Designing a minibinder for an XRE-family regulator

The target is a DNA-binding transcriptional regulator from Eubacteriales with an XRE-family helix-turn-helix domain. Its site combines hydrophobic helix surfaces, an adjoining loop and a charged rim.

The target sequence, possibly one domain of the protein: MSLKSAFSTQILHARSERRLTQAQVAEAVCISVRWYQKIEKGIALPSSEILLRLILFLQLDVEVFREEVGLRVPVHGGQRDPRTL

The 94-residue starting binder: PIEEIVRELMRREAFRQVPSQVKKKMRKRAKRMVRTFTRAGFSPETIIDIVEAYIRMFNELLAENGAPDEELEAVVAEILEEDDEYYEDEEEEQ

Predicted starting complex, target first:
């Protein structure tokens, strides 16, 4: 499983859990539905501000960025700050 | 602190794997991301994790496309959104 697939899958699940349409998410983060669909499909990446908006609006777990693709780093590789939720 | 975070990201293996023709664009994108997330209150360590993952996802997409050097810019344009929005400086009136 690739990192980009883990990212796009989390976005899909977060949208589905909230019962939002693709259009509703795209409007909330201020991109076109067509571009959002590419991101959710895992074939494109959002710009800097759009990524932030996606994380905040869909409440994405930033841990997915660390190691979804079988690369389980040591759990104590550094301090984890609870403020990052 | 922004420049220190960016310097650390440039040392990461993920950035070293970015094709040389794209390194300047990716560094610019990474710096913008660091600035954006810093203003949002994210810690430097979290920002590094996010931006490094972003670069890794970019490298994965490039590898899946298998683009030769002559097609690289077109593939990057399809992977990275930049066309319809202004994010370089302050917001313009709209």
């Amino acid at each position: 499983m690739s990192l980009k697939s883990a990212f796009s899958t989390q976005i899909l699940h977060a949208r589905s859990e909230r019962r939002l349409t693709q259009a509703q998410v795209a409007e909330a983060v201020c991109i076109s539905v067509r571009w959002y669909q590419k991101i959710e499909k895992g074939i494109a990446l959002p710009s800097s501000e759009i990524l932030l908006r996606l994380i905040l609006f869909l409440q994405l777990d930033v841990e997915v960025f660390r190691e979804e693709v079988g690369l389980r780093v040591p759990v104590h590789g550094g301090q984890r700050d609870p403020r990052t939720l | 602190p922004i420049e220190e975070i960016v310097r650390e990201l440039m040392r990461r293996e993920a950035f070293r794997q970015v094709p040389s023709q794209v390194k300047k664009k990716m560094r610019k994108r990474a710096k913008r991301m660091v600035r954006t997330f810093t203003r949002a209150g994210f810690s430097p360590e979290t920002i590094i994790d996010i931006v490094e993952a972003y670069i890794r996802m970019f490298n994965e997409l490039l590898a899946e496309n298998g683009a030769p050097d002559e097609e690289l810019e077109a593939v990057v344009a399809e992977i990275l959104e930049e066309d319809d929005e202004y994010y370089e400086d302050e917001e313009e009136e709209q």

Each step edits the baseline, the best design so far. All structures, gains, losses and ties here are computed rather than measured.

Following leucine 61 to tyrosine and glutamate 64 to glutamine, how does the binder compare with the baseline? It is predicted to bind worse, so both edits are dropped. Tyr61 keeps leucine's contacts and adds target Gly42, while Gln64 replaces a salt bridge to target Lys4 with a hydrogen bond. Either the added bulk or the lost charge could be responsible.

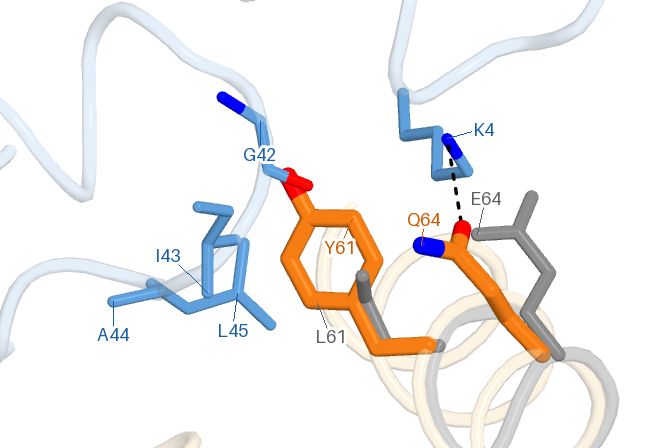
Leucine 61 to tyrosine and glutamate 64 to glutamine near target Lys4 and Gly42, with old side chains gray, new ones orange and target residues blue. These views use one predicted model apiece and draw its polar contacts as dashes; the text counts only contacts that most of the models share.

Will arginine 32 to lysine with glutamate 85 to histidine weaken binding? No, predicted binding is about equal, and the baseline stays. Lys32 loses arginine's salt bridge to target Glu49 and only grazes target Ser48, while position 85 has no lasting contact either way. That bridge seems dispensable.

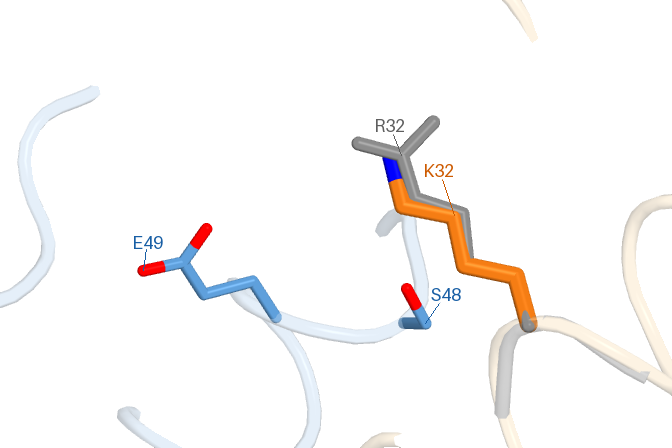
Arginine 32 to lysine beside target Ser48 and Glu49.

Which way do leucine 61 to isoleucine and glutamate 82 to proline shift affinity? Upward, by prediction, and both join the baseline. Ile61 meets the same target residues as leucine: Lys4, Ile43, Ala44 and Leu45. Pro82 rests against target Trp35, where glutamate had no stable contact. Proline suits aromatic faces and may stiffen the binder's loop, though either edit could supply the gain.

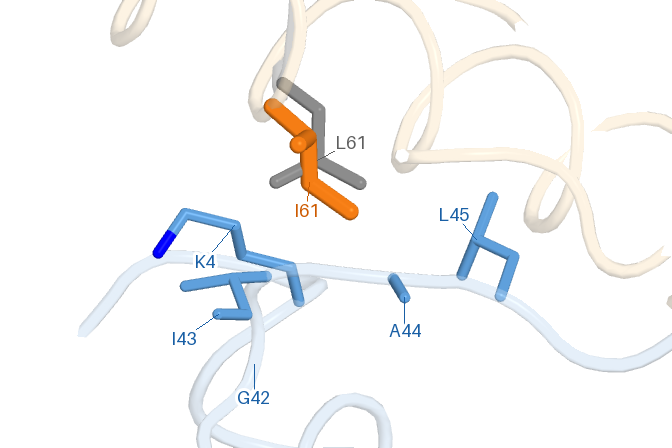
Leucine 61 to isoleucine among target Lys4, Ile43, Ala44 and Leu45.

If we introduce lysine 28 to arginine and aspartate 83 to glutamate, does binding go down? No, predicted binding goes up, and both are kept. Position 28 stays out of regular contact. Asp83 sat near the like charge of target Glu49, whereas Glu83 lies against target Ser47 and Ser48, hydrogen bonding to the latter's side chain and backbone. The extra reach plausibly helps.

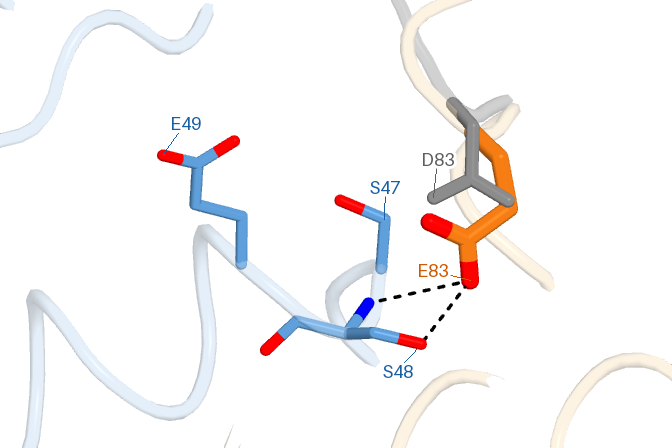
Aspartate 83 to glutamate near target Ser47, Ser48 and Glu49.

What is the verdict on aspartate 49 to leucine with aspartate 69 to glutamate? Neutral: modelled binding is flat, and neither is kept. Leu49 gives up a salt bridge to target Arg66 but still touches it and adds target Phe65. Binder Glu45 takes over the bridge, perhaps compensating. Position 69 remains off the interface.

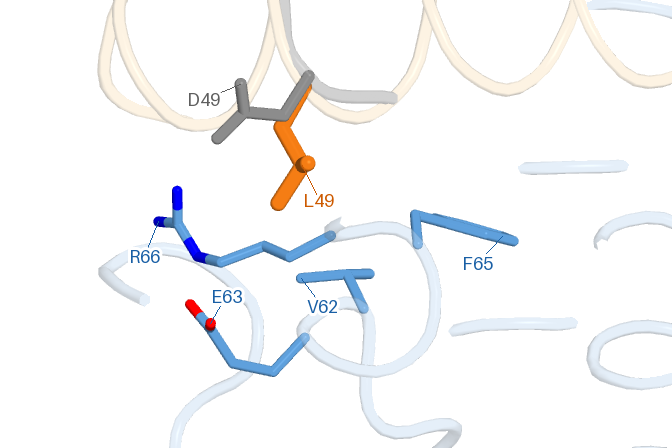
Aspartate 49 to leucine beside target Phe65 and Arg66.

After aspartate 49 to leucine and leucine 80 to glutamate, how does binding compare? It is predicted to be comparable, leaving the baseline unchanged. Leu49 trades the salt bridge for packing across target Val62, Phe65 and Arg66. Glu80 only brushes target Leu45, which leucine leaned on, so that contact appears nonessential.

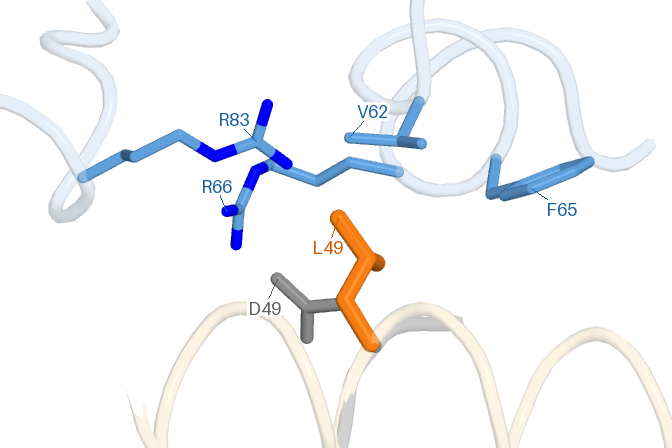
Aspartate 49 to leucine near target Val62, Phe65 and Arg66.

Is a variant with methionine 57 to tyrosine and glutamate 83 to threonine going to bind worse? Yes, far worse in the prediction, and it is discarded. Tyr57 keeps methionine's neighbours and hydrogen bonds to the backbone of target Leu3, but binder Glu60 loses its bonds to the backbone of target Leu3 and Lys4. The shorter Thr83 also loses the bonds to target Ser48. Both losses may matter.

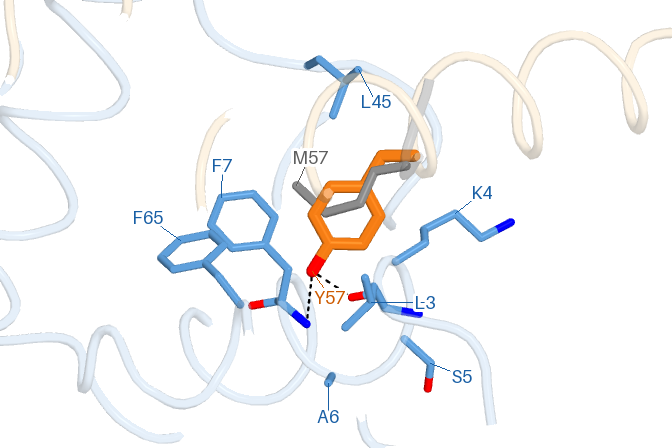
Methionine 57 to tyrosine among target Leu3, Lys4, Phe7 and Leu45.

In which direction do alanine 40 to tryptophan and tyrosine 87 to lysine move affinity? Predicted affinity drops, so the baseline stands. Trp40 retains target Leu52 and adds target Leu56, while neither residue at 87 holds a contact. The contacts do not explain the decline.

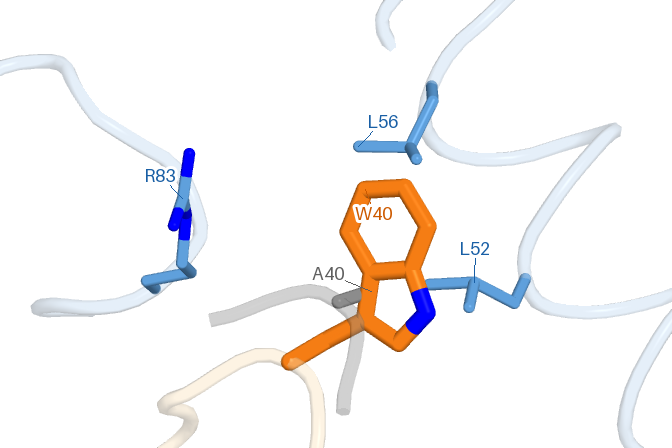
Alanine 40 to tryptophan beside target Leu52 and Leu56.

So with alanine 53 to leucine and leucine 80 to glutamate, does binding fall? Yes, modelled binding falls, and both are set aside. Leu53 keeps target Phe65 and reaches target Leu3, while Glu80 again loosens from target Leu45. Since Glu80 was tolerated alongside Leu49, the bulk at 53 is the likelier cause.

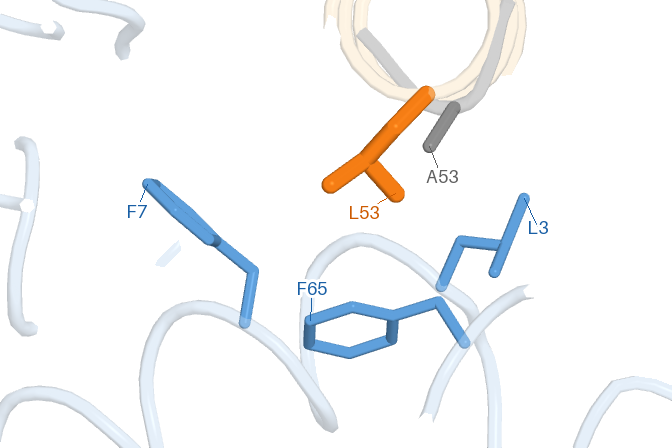
Alanine 53 to leucine near target Leu3, Phe7 and Phe65.

How should we judge methionine 57 to phenylalanine with glutamate 78 to glutamine? Very unfavourably: predicted binding falls sharply, and neither is kept. Phe57 exchanges target Leu3 and Lys4 for Ser5 and Phe65, and binder Glu60 again loses its bonds to the target backbone, suggesting a poor fit for the ring. Gln78 also forfeits a salt bridge to target Lys38.

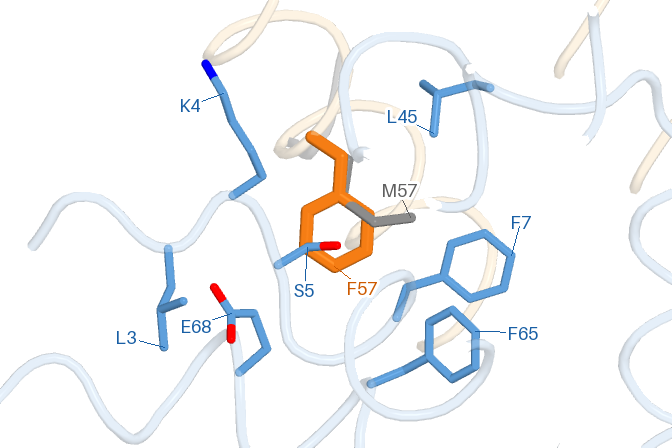
Methionine 57 to phenylalanine among target Leu3, Lys4, Ser5 and Phe65.

Following isoleucine 61 to leucine and glutamate 83 to aspartate, how does the binder fare? It is expected to bind worse, so Ile61 and Glu83 stay. Leu61 touches the same residues as isoleucine, but Asp83 retains only the hydrogen bond to the backbone of target Ser48. This fits a need for reach at 83 without isolating it.

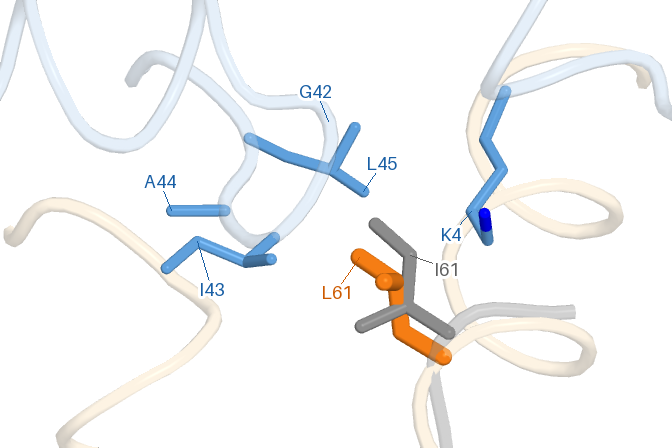
Isoleucine 61 to leucine among target Lys4, Ile43, Ala44 and Leu45.

Will aspartate 49 to leucine with glutamate 70 to serine bind worse? No, computed binding is about equal, and the baseline holds. Leu49 again swaps the salt bridge to target Arg66 for contact with target Phe65, apparently an even trade. Position 70 has no steady partner before or after.

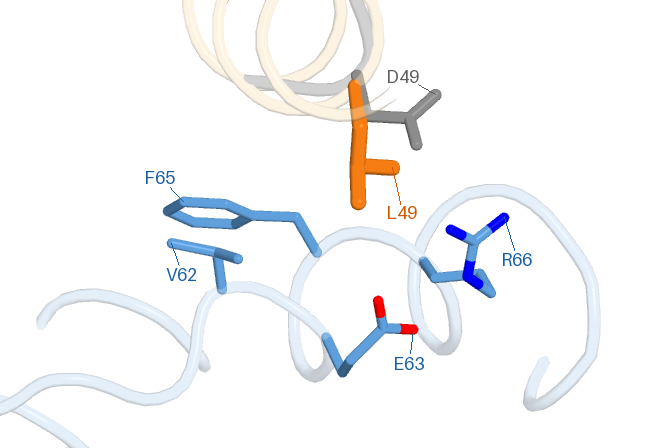
Aspartate 49 to leucine alongside target Phe65 and Arg66.

Where do threonine 36 to glutamate and isoleucine 50 to glutamate send affinity? Steeply downward, by prediction, and both are rejected. Thr36 lay against target Leu52 and Ile50 against target Phe65. The variant cannot be placed reliably, so its contacts are unknown, but putting charges against these hydrophobic residues is probably costly.

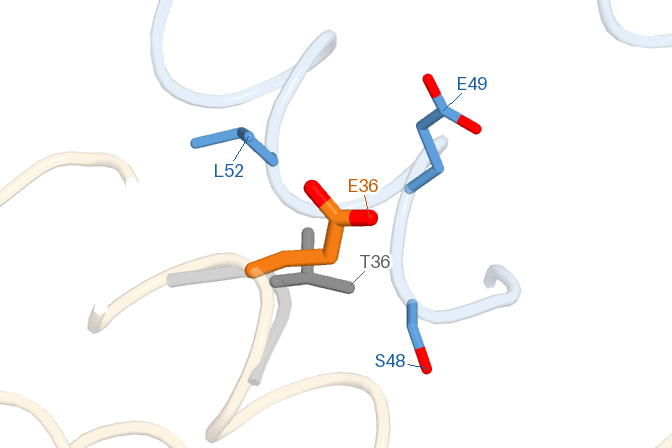
Threonine 36 to glutamate, overlaid on the baseline's pose, near target Ser48, Glu49 and Leu52.

If we make isoleucine 79 to leucine and proline 82 to glutamate, does binding go down? Yes, predicted binding drops a long way, and neither is kept. Leu79 preserves the backbone hydrogen bond with target Leu45 and adds target Ala44, while Glu82 loses proline's contact with target Trp35. Binder Tyr54 and Ile61 also lose some packing. Proline again looks useful, though Leu79 may share the blame.

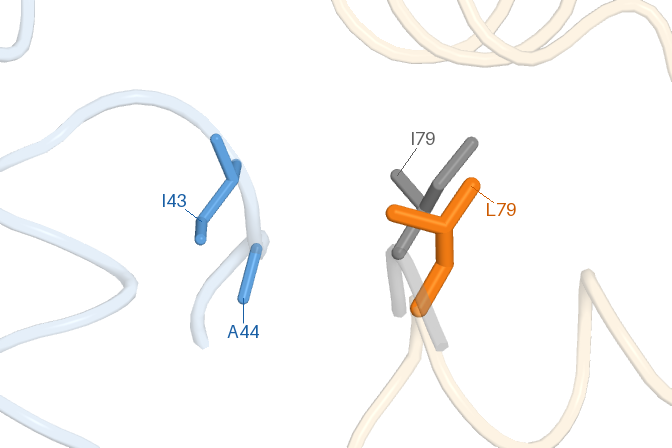
Isoleucine 79 to leucine beside target Ile43 and Ala44.

What verdict do methionine 57 to leucine and isoleucine 79 to valine earn? Unfavourable: modelled binding goes down, and the baseline remains. Both new residues keep their predecessors' contacts, yet binder Glu60 again loses its bonds to the target backbone. Methionine's flexible, unbranched chain may leave Glu60 better placed.

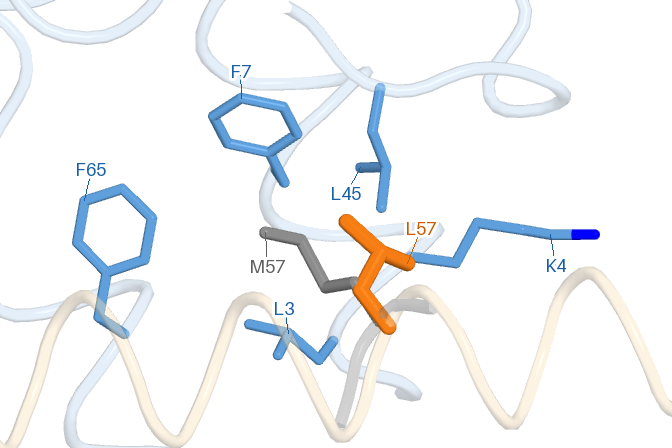
Methionine 57 to leucine among target Leu3, Lys4, Phe7 and Leu45.

After methionine 33 to threonine and tyrosine 54 to isoleucine, how does the binder compare? It is predicted to bind far worse, and both edits are dropped. Thr33 still touches target Ser48. Ile54 keeps target Leu51 but loses target Leu45 and Pro46, including a hydrogen bond to the latter's backbone, and the binder shifts position. Tyrosine probably serves as an anchor.

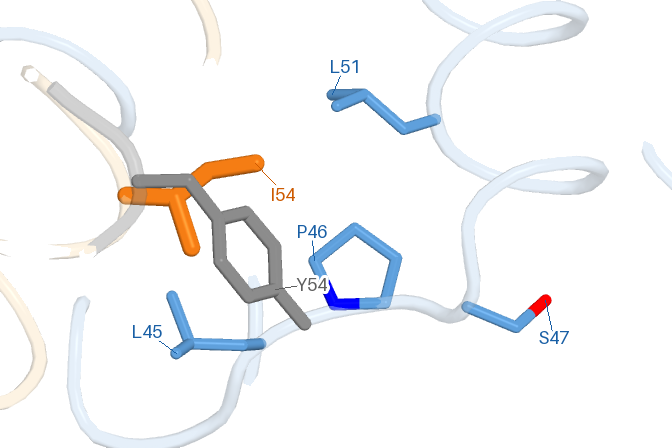
Tyrosine 54 to isoleucine near target Leu45, Pro46 and Leu51.

The best design carries lysine 28 to arginine, leucine 61 to isoleucine, glutamate 82 to proline and aspartate 83 to glutamate. It is predicted to bind far better than the start, with a confidently modelled interface.

Its sequence: PIEEIVRELMRREAFRQVPSQVKKKMRRRAKRMVRTFTRAGFSPETIIDIVEAYIRMFNEILAENGAPDEELEAVVAEILEPEDEYYEDEEEEQ

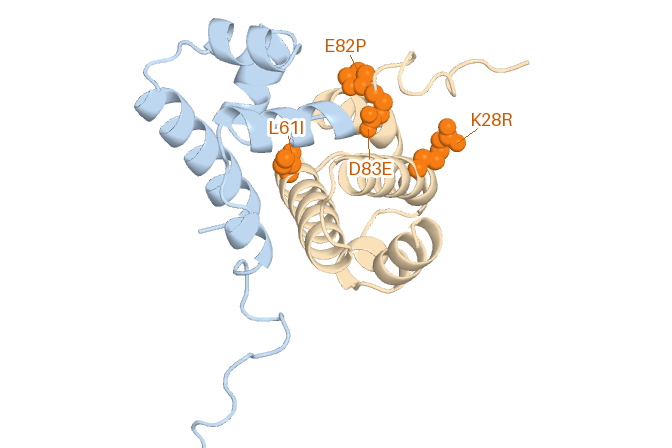
The final complex, with the target pale blue, the binder pale orange and side chains that differ from the start as orange spheres.

For this target, the predictions favor a hydrophobic core. Binder Phe37 covers target Leu51, Leu52 and Ile55, flanked by uncharged residues at 36 and 50 and small ones at 40 and 53. Tyrosine at 54, methionine at 57 and isoleucine at 61 gather around target Leu45.

Around that core, they favor well-placed hydrogen bonds: binder Glu60 to the backbone of target Leu3 and Lys4, the backbone at binder 79 and 81 to target Leu45, and binder Glu83 to target Ser48, with binder Pro82 against target Trp35. The salt bridges from binder 32 and 49 look optional. Because the edits come in pairs, individual preferences remain inferences, but the predictions argue against charge at 36 and 50, bulk at 40 and 53, a shorter side chain at 83, and replacing Tyr54, Met57 or Pro82.